# Tuning an antibody against a Corallococcus DUF4177 protein

The antibody Fv in this study covers a patch where a helix end, a short turn, neighbouring strands and the C-terminal tail come together. The patch belongs to a DUF4177 domain-containing protein from Corallococcus, of which the sequence shown may be one domain. All structures and binding outcomes here are computer predictions, not laboratory measurements.

Target: MYEYHVDAFVPPAPGCNATDPGWNPKRCGDFAKFLNNYAAQGWKLHSSEYRAVTATKGCGTATGSWLVCVFERTKQE

Starting antibody: VH: QVQLTESGPGLVAPSQSLSITCTVSGFSLTDYHVHWVRQPPGKGLEWLVVIQPDGDTFYNSALKSRLSISKDNSKSQVFLKMNSLQTDDTAMYYCARLYSRDYWGQGTTLTVSS VL: DIELTQSPATLSVTPGDSVSLSCRASQSVSNYLHWYQQKSHESPRLLIKYASELASGIPSRFSGSGSGTDFTLSINSVETEDFGMYFCQQSFSRAPTFGGGTKLEIK

Predicted structure:
Amino acid sequence: MYEYHVDAFVPPAPGCNATDPGWNPKRCGDFAKFLNNYAAQGWKLHSSEYRAVTATKGCGTATGSWLVCVFERTKQE
Amino acid sequence: QVQLTESGPGLVAPSQSLSITCTVSGFSLTDYHVHWVRQPPGKGLEWLVVIQPDGDTFYNSALKSRLSISKDNSKSQVFLKMNSLQTDDTAMYYCARLYSRDYWGQGTTLTVSS
Amino acid sequence: DIELTQSPATLSVTPGDSVSLSCRASQSVSNYLHWYQQKSHESPRLLIKYASELASGIPSRFSGSGSGTDFTLSINSVETEDFGMYFCQQSFSRAPTFGGGTKLEIK
């Protein structure tokens, strides 16, 4: 039997005049830290879903990336 | 009928080691996590360690250097060892199954005194 | 390890009063938060599991709410048998820590 937990990895949105750098080595490293924090508590990444997020800012529209992550573990019974 | 029963030495001198045994019945140690929890007199509950069905273990980080847990599945026994005892290790020691349905032993008292 | 802070440390009430006990986690534990009752000279007993689900045989005057970091145990119309210690415990992390407890005592 399994238990699940959902959290989103939300990297910084780019500034108003900047392009989203995408999945560069820094973002991949930040994502690995996010995953490893959960792994240290016994949660294994089961699946993730990309979600592009568009935000309105004072200078216009900016886009960023979310990963909605589902974590899984065996019930601790 | 699920039962857990702790047995231990009762009184131990400082700097020595604690060894206590949890004997279980009504379930298999290959199916359930078993936890150790202690409670100093008049104080709250402190989780110590868990041993999982597959034998994997996880320890309270503050006590990890002094704790050891093992089990014998065929004898239905879980063993807790704690080294370098101090007077503040005086407590009631419980073994338990937790979460969906809890089962606790009656506890065994350890007194650390010279 | 995840710290659980319970408040108040002591709560003095008259039977028939309704009360709420607080548990705060140092980081999110989602709904993996459980409540135990411990009467004098007894082992603890599970009351509420997964923040809000009553354990088997527990009277409906007990209820739990909350998620993430802030959790509440409520007792609607306290009965004399309810006096004792109450502990929260999280099972989100591998180290399932307990709170320091709240003593519910007769006023």
């Amino acid at each position: 039997m399994y238990e699940y937990h959902v959290d989103a990895f939300v990297p910084p949105a780019p500034g108003c005049n900047a392009t989203d750098p995408g999945w560069n080595p820094k973002r991949c490293g930040d994502f690995a830290k996010f995953l490893n924090n959960y792994a240290a508590q016994g949660w294994k990444l089961h699946s993730s879903e990309y979600r592009a997020v568009t935000a309105t800012k004072g200078c216009g529209t900016a886009t960023g990336s979310w990963l909605v992550c589902v974590f899984e573990r065996t019930k601790q019974e | 009928q699920v039962q857990l029963t702790e047995s231990g030495p009762g009184l131990v001198a400082p700097s020595q080691s604690l060894s206590i045994t949890c004997t279980v019945s009504g379930f298999s140690l290959t199916d359930y996590h078993v936890h150790w929890v202690r409670q100093p007199p008049g104080k709250g509950l402190e989780w110590l360690v868990v041993i999982q069905p597959d034998g994997d273990t996880f320890y309270n980080s503050a006590l990890k250097s002094r704790l050891s847990i093992s089990k014998d599945n065929s004898k239905s026994q879980v063993f807790l060892k704690m080294n370098s005892l101090q007077t503040d290790d005086t407590a009631m020691y419980y073994c338990a199954r937790l979460y969906s349905r809890d089962y606790w032993g009656q506890g065994t008292t350890l007194t650390v005194s010279s | 390890d995840i710290e659980l802070t319970q408040s108040p440390a002591t709560l003095s009430v008259t039977p028939g009063d309704s009360v709420s006990l607080s548990c705060r986690a140092s980081q999110s534990v989602s709904n993996y938060l459980h409540w135990y009752q411990q009467k004098s000279h007894e082992s603890p007993r599970l009351l509420i599991k997964y923040a809000s689900e009553l354990a088997s045989g527990i009277p409906s005057r007990f209820s739990g709410s909350g998620s993430g970091t802030d959790f509440t145990l409520s007792i609607n119309s306290v009965e004399t048998e309810d006096f004792g210690m109450y502990f929260c415990q999280q099972s989100f992390s591998r180290a399932p820590t307990f709170g320091g407890g709240t003593k519910l005592e007769i006023k």

The prefixes H: and L: mark the antibody's heavy and light chains, and unprefixed residues belong to the target. Numbering is sequential along each chain, not by an antibody scheme.

At the start, the heavy chain holds the tail at Gln76 and Glu77. The light chain covers helix residues Tyr38 and Gln41, turn residues Gly42 and Trp43, and strand residues Glu3, Tyr4, His5 and Arg73. Each variant is made from, and compared with, the working design, meaning the best one so far.

## The light chain over the strands

Combining L:p.Tyr32Arg in CDR-L1 with L:p.Ser91Tyr in CDR-L3 makes predicted binding weaker. L:Tyr32 rests against Glu3 and Trp43 and hydrogen-bonds to the Tyr4 backbone, while the backbone of L:Ser91 bonds to Arg73. The variant has no reliable pose. Arginine might pair with Glu3, but losing one ring and inserting another nearby could spoil the fit.

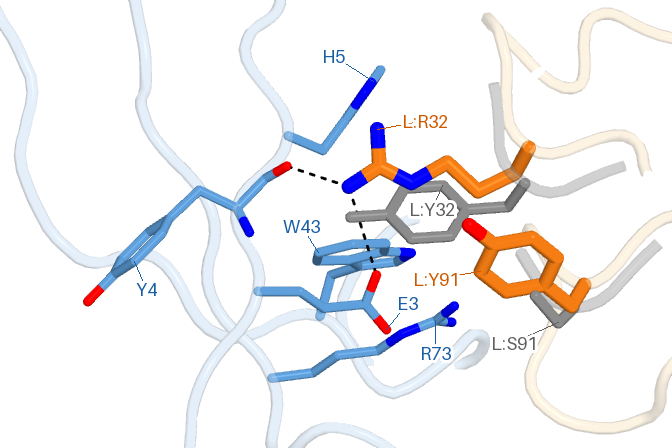
L:p.Tyr32Arg and L:p.Ser91Tyr are shown with Glu3, Tyr4, Trp43 and Arg73, with old side chains gray, new ones orange and target residues blue. These views use one predicted model apiece and draw its polar contacts as dashes; a bond that most other predictions lack is treated as absent in the text.

With H:p.Tyr32Glu in CDR-H1 and L:p.Ser30Tyr in CDR-L1, predicted affinity falls. The original residues only graze Glu77 and His5, respectively, and the variant cannot be placed with confidence. An acid near Glu77 may be repelled, or the new tyrosine may crowd the interface. The starting antibody remains the working design.

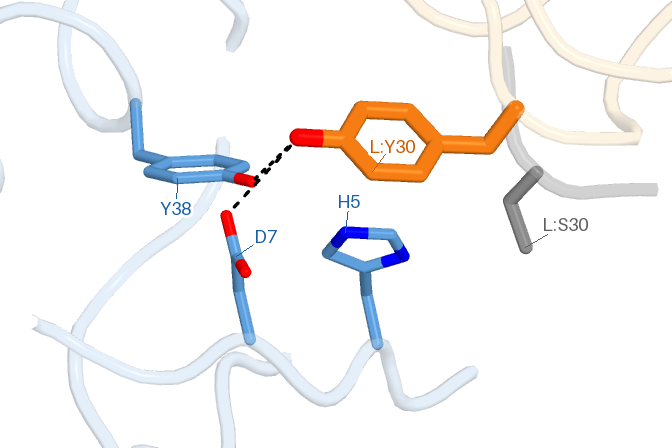
L:p.Ser30Tyr is shown with His5, Asp7 and Tyr38.

## CDR-H1 and the tail

The pair H:p.His33Gln and L:p.Ser30Glu is predicted to bind much worse. H:His33 lies against Gln76 and Glu77 and bonds to the Glu77 backbone through both its side chain and its own backbone. No dependable pose emerges for the variant. Flexible glutamine may support the tail less well than a ring, although the new charge near His5 could also be responsible.

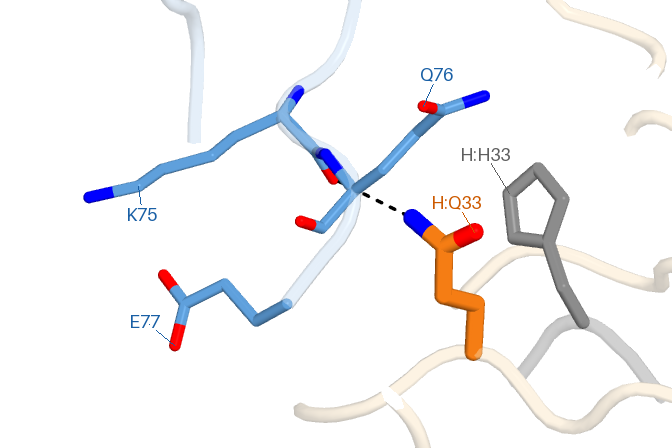
H:p.His33Gln is shown with Lys75, Gln76 and Glu77.

Together, H:p.His33Phe and the CDR-L3 mutation L:p.Arg94His are predicted to boost binding. Phenylalanine gives up the side-chain bond to Glu77 but keeps the backbone one, and its nonpolar face spans Thr74 through Glu77. L:His94 preserves arginine's contacts with Gln41 and Gly42 and adds a bond to the Ala40 backbone.

Elsewhere, Gln41 gains contact with L:Ile2 and a bond to L:Ser93, while L:Tyr32 trades Glu3 and Tyr4 for His5. Either mutation could account for the gain, and both enter the working design.

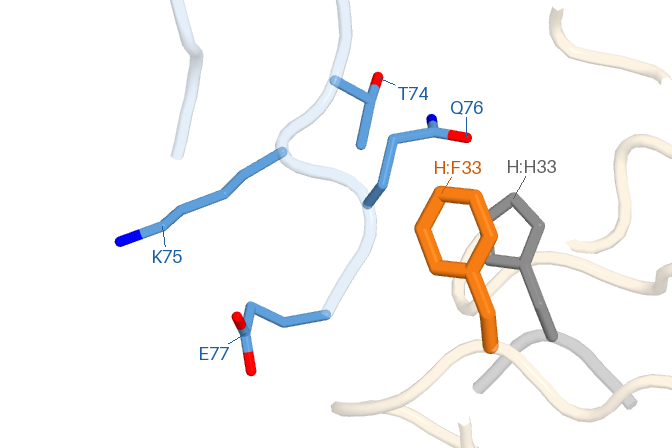
H:p.His33Phe is shown with Thr74, Lys75, Gln76 and Glu77.

## Around the helix end

Predicted affinity is far lower with L:p.Gln27Tyr in CDR-L1 and L:p.Ser93Tyr in CDR-L3. L:Gln27 only brushes Asn37 and Gln41, whereas L:Ser93 sits against Gln41 and hydrogen-bonds to it. The variant's placement is uncertain, but two bulky rings may be more than this edge can accommodate.

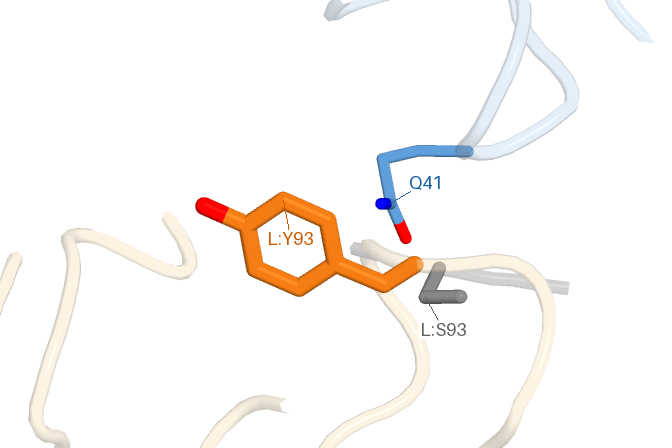
L:p.Ser93Tyr is shown with Gln41.

The neighbouring mutations L:p.Phe92Leu and L:p.Ser93Thr are predicted to diminish binding sharply. L:Phe92 nestles among Tyr38, Gln41 and Trp43, and its backbone bonds to Trp43 and Arg73. With no trustworthy pose, the cause is open: leucine lacks a flat face for the aromatic neighbours, and threonine adds a branch beside Gln41.

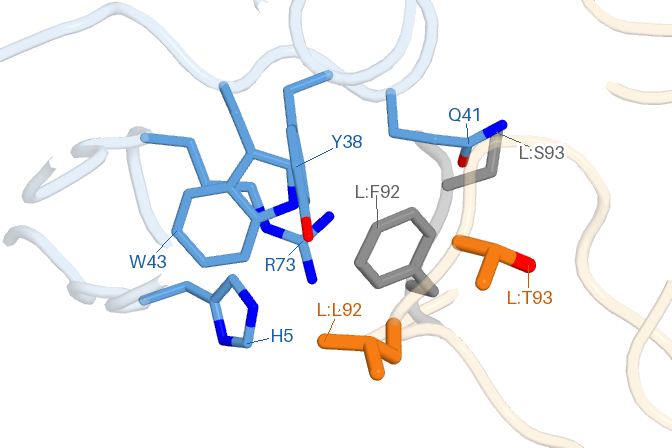
L:p.Phe92Leu and L:p.Ser93Thr are shown with Tyr38, Gln41, Trp43 and Arg73.

On its own, H:p.Phe58Trp in CDR-H2 makes predicted binding much weaker. H:Phe58 has no consistent contact with the target in this working design, and the variant yields no reliable pose, so the contacts leave the loss unexplained.

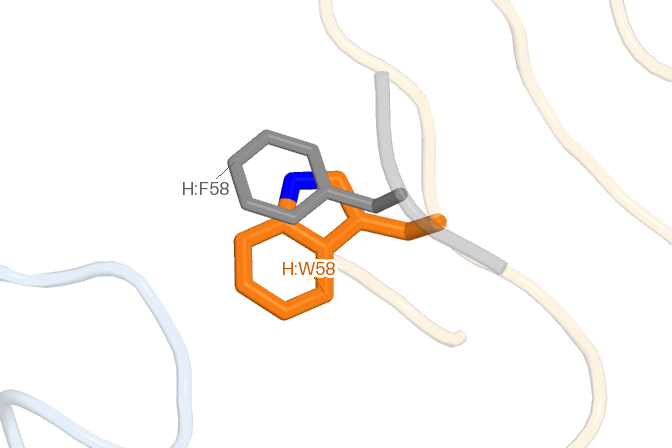
H:p.Phe58Trp is shown, with no target residue close enough to draw.

## The heavy chain at Gln76

When H:p.Phe33Lys is joined by H:p.Tyr99Ser in CDR-H3, predicted affinity falls. Lysine hydrogen-bonds to Gln76 and lies against it, but loses phenylalanine's contacts with Thr74, Lys75 and Glu77. Serine hardly reaches Gln76, which tyrosine covered, and L:Ile2 parts from Gln41. One new polar bond seems a poor exchange for two rings, and the working design stays as it is.

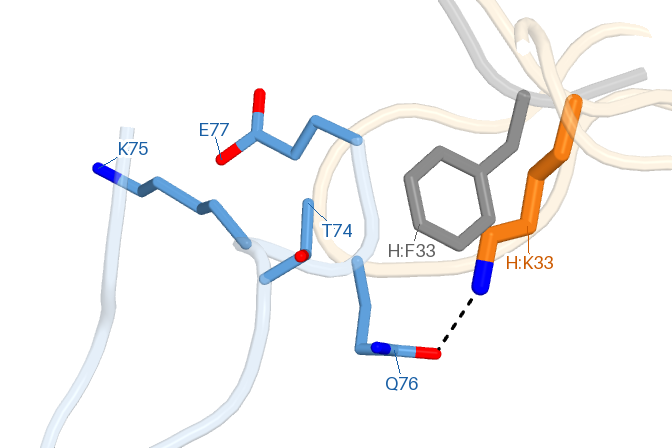
H:p.Phe33Lys is shown with Thr74, Lys75, Gln76 and Glu77.

## CDR-L3 across the turn and strands

The single mutation L:p.Phe92Tyr is predicted to bind far worse. It adds only a hydroxyl to the ring lodged among Tyr38, Gln41 and Trp43, yet the model can no longer settle on a pose. The site may lack room or a bonding partner for that polar tip.

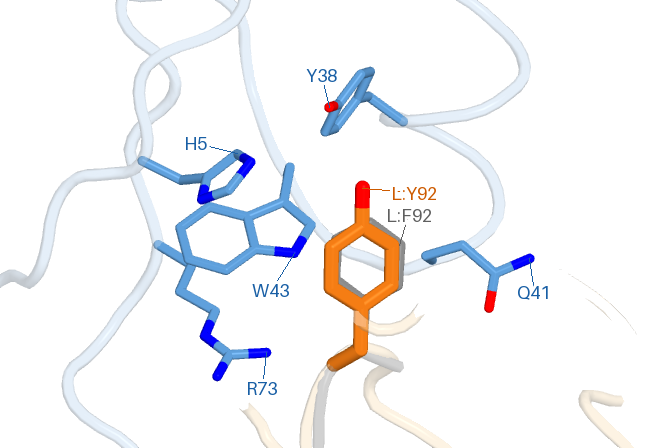
L:p.Phe92Tyr, laid onto the working design's pose, is shown with His5, Tyr38, Gln41, Trp43 and Arg73.

Next door, L:p.Ser91Gly leaves predicted affinity essentially unchanged. The bond to Arg73 comes from the backbone, so glycine makes it too. The serine side chain appears dispensable, but removing it offers no advantage and the working design keeps it.

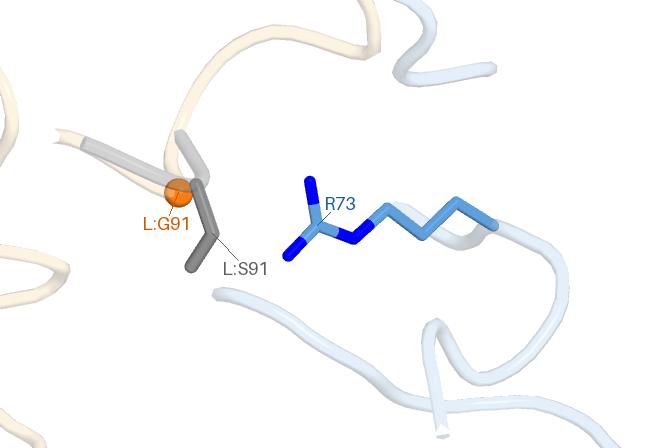
L:p.Ser91Gly is shown with Arg73.

Predicted affinity rises with H:p.Arg101Lys in CDR-H3 and L:p.His94Tyr. Neither residue at H:101 holds a steady target contact. L:Tyr94 keeps the backbone bond to Gln41 and the contact with Gly42, but gives up the Ala40 bond and the packing against Gln41. Instead it lies along Arg73 and bonds to the Thr74 backbone, a reach that suits a long ring tipped with a hydroxyl.

Other contacts shift as well: H:His35 bonds to Gln76, L:Tyr32 bonds to Glu3, and H:Phe58 meets Gly42, while H:Phe33 loses Thr74, Lys75 and its Glu77 backbone bond. Tyrosine offers the more visible explanation, though its effect is not isolated. Both mutations are carried forward.

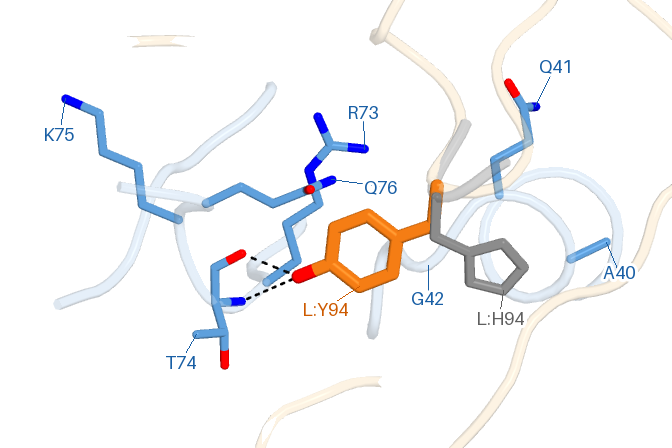
L:p.His94Tyr is shown with Ala40, Gln41, Gly42, Arg73 and Thr74.

## The flanks of the patch

Predicted binding is weaker for H:p.Tyr32Glu combined with L:p.Tyr32His. H:Tyr32 now rests on Glu77, a contact that glutamate fails to maintain, plausibly because like charges repel. L:Tyr32 bonds to Glu3 and covers both it and Trp43, whereas the shorter histidine only skims them and Arg73. Both flanks loosen, and the variant is set aside.

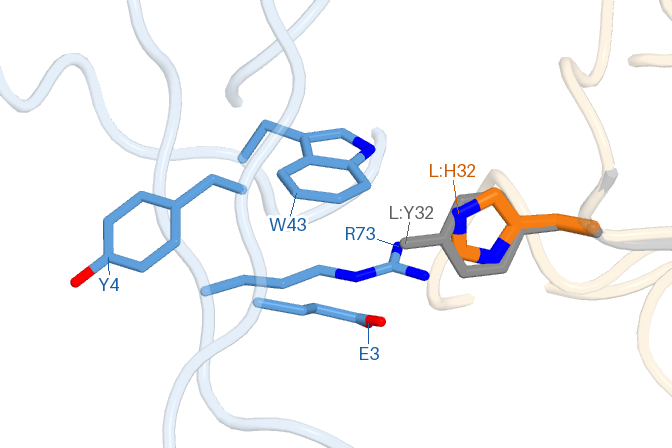
L:p.Tyr32His is shown with Glu3, Trp43 and Arg73.

A variant carrying H:p.Tyr32Lys and H:p.Phe58Trp is predicted to bind better. Lysine retains the contact with Glu77 and brings a complementary charge, although no salt bridge is seen. Tryptophan spreads over Ala40, Gln41 and Gly42, where phenylalanine reached only Gly42, and H:Phe33 regains Thr74. Both mutations join the working design.

The same tryptophan was strongly unfavorable earlier, when H:58 had no steady target contact. The intervening mutations may have brought it within useful reach, or the lysine may supply the gain. A rejected mutation can be worth revisiting once its surroundings change.

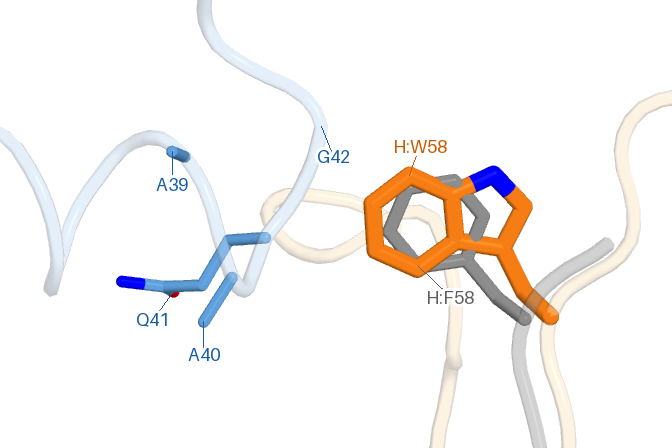
H:p.Phe58Trp is shown with Ala39, Ala40, Gln41 and Gly42.

## The base of CDR-L3

With L:p.Pro96Ser alone, predicted affinity is higher, and the working design takes up the serine. Neither residue touches the target consistently, so direct contacts do not explain the result. Replacing a rigid proline might let the loop settle more favorably.

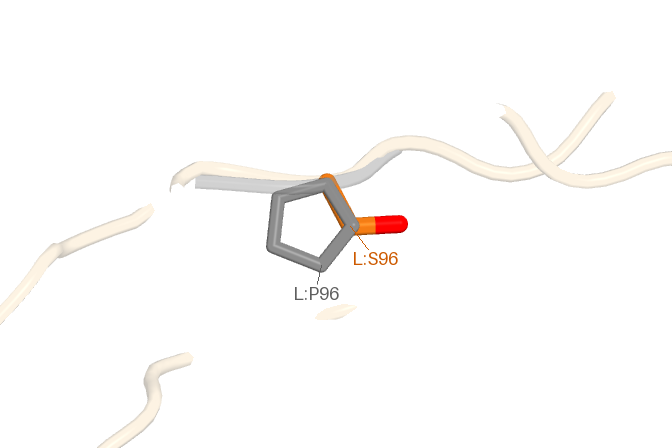
L:p.Pro96Ser is shown, with no target residue close enough to draw.

## The rim of the interface

Pairing H:p.Ser100Thr in CDR-H3 with L:p.Gln27Lys makes little difference to predicted binding. Threonine keeps serine's contact with Glu77 and adds a bond to the Gln76 backbone. Lysine grazes Gln41, as glutamine did, and also Asn37. An extra hydrogen bond need not bring a net gain, perhaps because it replaces one with water, and neither mutation is kept.

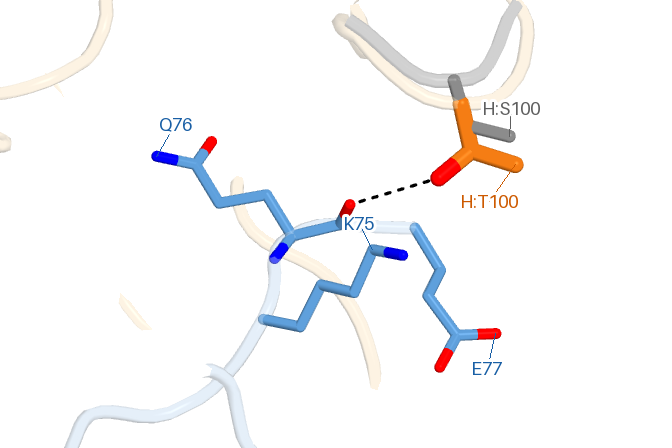
H:p.Ser100Thr is shown with Lys75, Gln76 and Glu77.

Predicted affinity also holds about level with L:p.Tyr50Glu in CDR-L2. Tyrosine only brushes Lys75 and Gln76, and glutamate makes no lasting contact despite the nearby positive charge. Little seems to be lost or gained, so the tyrosine stays.

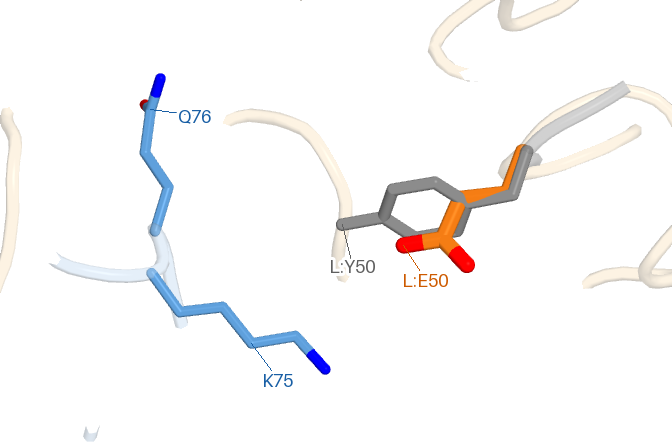
L:p.Tyr50Glu is shown with Lys75 and Gln76.

## The phenylalanines of CDR-H1 and CDR-L3

Introducing H:p.Phe33Met with L:p.Phe92Val makes predicted binding far weaker. Methionine keeps Gln76 but loses Thr74. Valine preserves the backbone bonds to Trp43 and Arg73, yet loses all of phenylalanine's packing against His5, Tyr38, Gln41 and Trp43. L:Tyr32 regains its Tyr4 backbone bond, while H:Ser100 leaves Glu77. The emptied aromatic site is a likely cause, though the heavy-chain mutation may contribute.

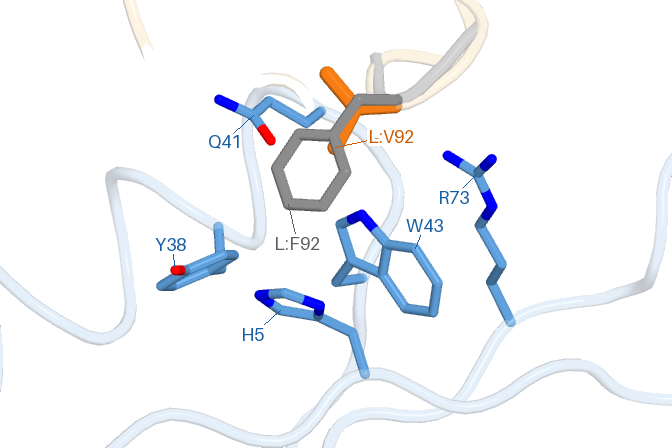
L:p.Phe92Val is shown with His5, Tyr38, Gln41, Trp43 and Arg73.

## What the target asks of a binder

The best design overall carries H:p.Tyr32Lys, H:p.His33Phe, H:p.Phe58Trp, H:p.Arg101Lys, L:p.Arg94Tyr (by way of histidine) and L:p.Pro96Ser. It is predicted to bind far better than the starting antibody, with a confidently modelled interface.

Final antibody: VH: QVQLTESGPGLVAPSQSLSITCTVSGFSLTDKFVHWVRQPPGKGLEWLVVIQPDGDTWYNSALKSRLSISKDNSKSQVFLKMNSLQTDDTAMYYCARLYSKDYWGQGTTLTVSS VL: DIELTQSPATLSVTPGDSVSLSCRASQSVSNYLHWYQQKSHESPRLLIKYASELASGIPSRFSGSGSGTDFTLSINSVETEDFGMYFCQQSFSYASTFGGGTKLEIK

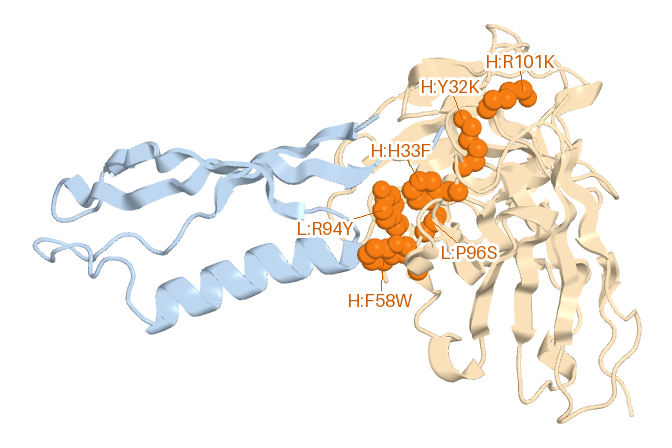
The final complex is shown with the target pale blue, the antibody pale orange and the side chains that differ from the start as orange spheres.

The predictions favor an interface centred on CDR-L3, whose backbone bonds to Gln41, Trp43 and Arg73. Phenylalanine at L:92 fills the site formed by His5, Tyr38, Gln41 and Trp43. Every variant replacing it fares much worse, including the one that only adds a hydroxyl. Small residues suit L:91 and L:93, tyrosine at L:94 reaches Arg73 and Thr74, and serine is preferred to proline at L:96.

Around this centre, the favored design uses tyrosine at L:32 against Glu3 and Trp43, and tryptophan at H:58 over the helix end, although that tryptophan is unfavorable in an earlier setting. Along the tail, H:Phe33 and H:Tyr99 cover Gln76, H:His35 bonds to it, and H:Lys32 and H:Ser100 meet Glu77.

The predictions discourage an acid at H:32, bulky rings at L:91 or L:93, and trading the contacting rings for smaller or flexible side chains, though this evidence comes from paired mutations. Broad, close-fitting aromatic contact generally appears to serve this surface better than an extra hydrogen bond or a charge at the rim.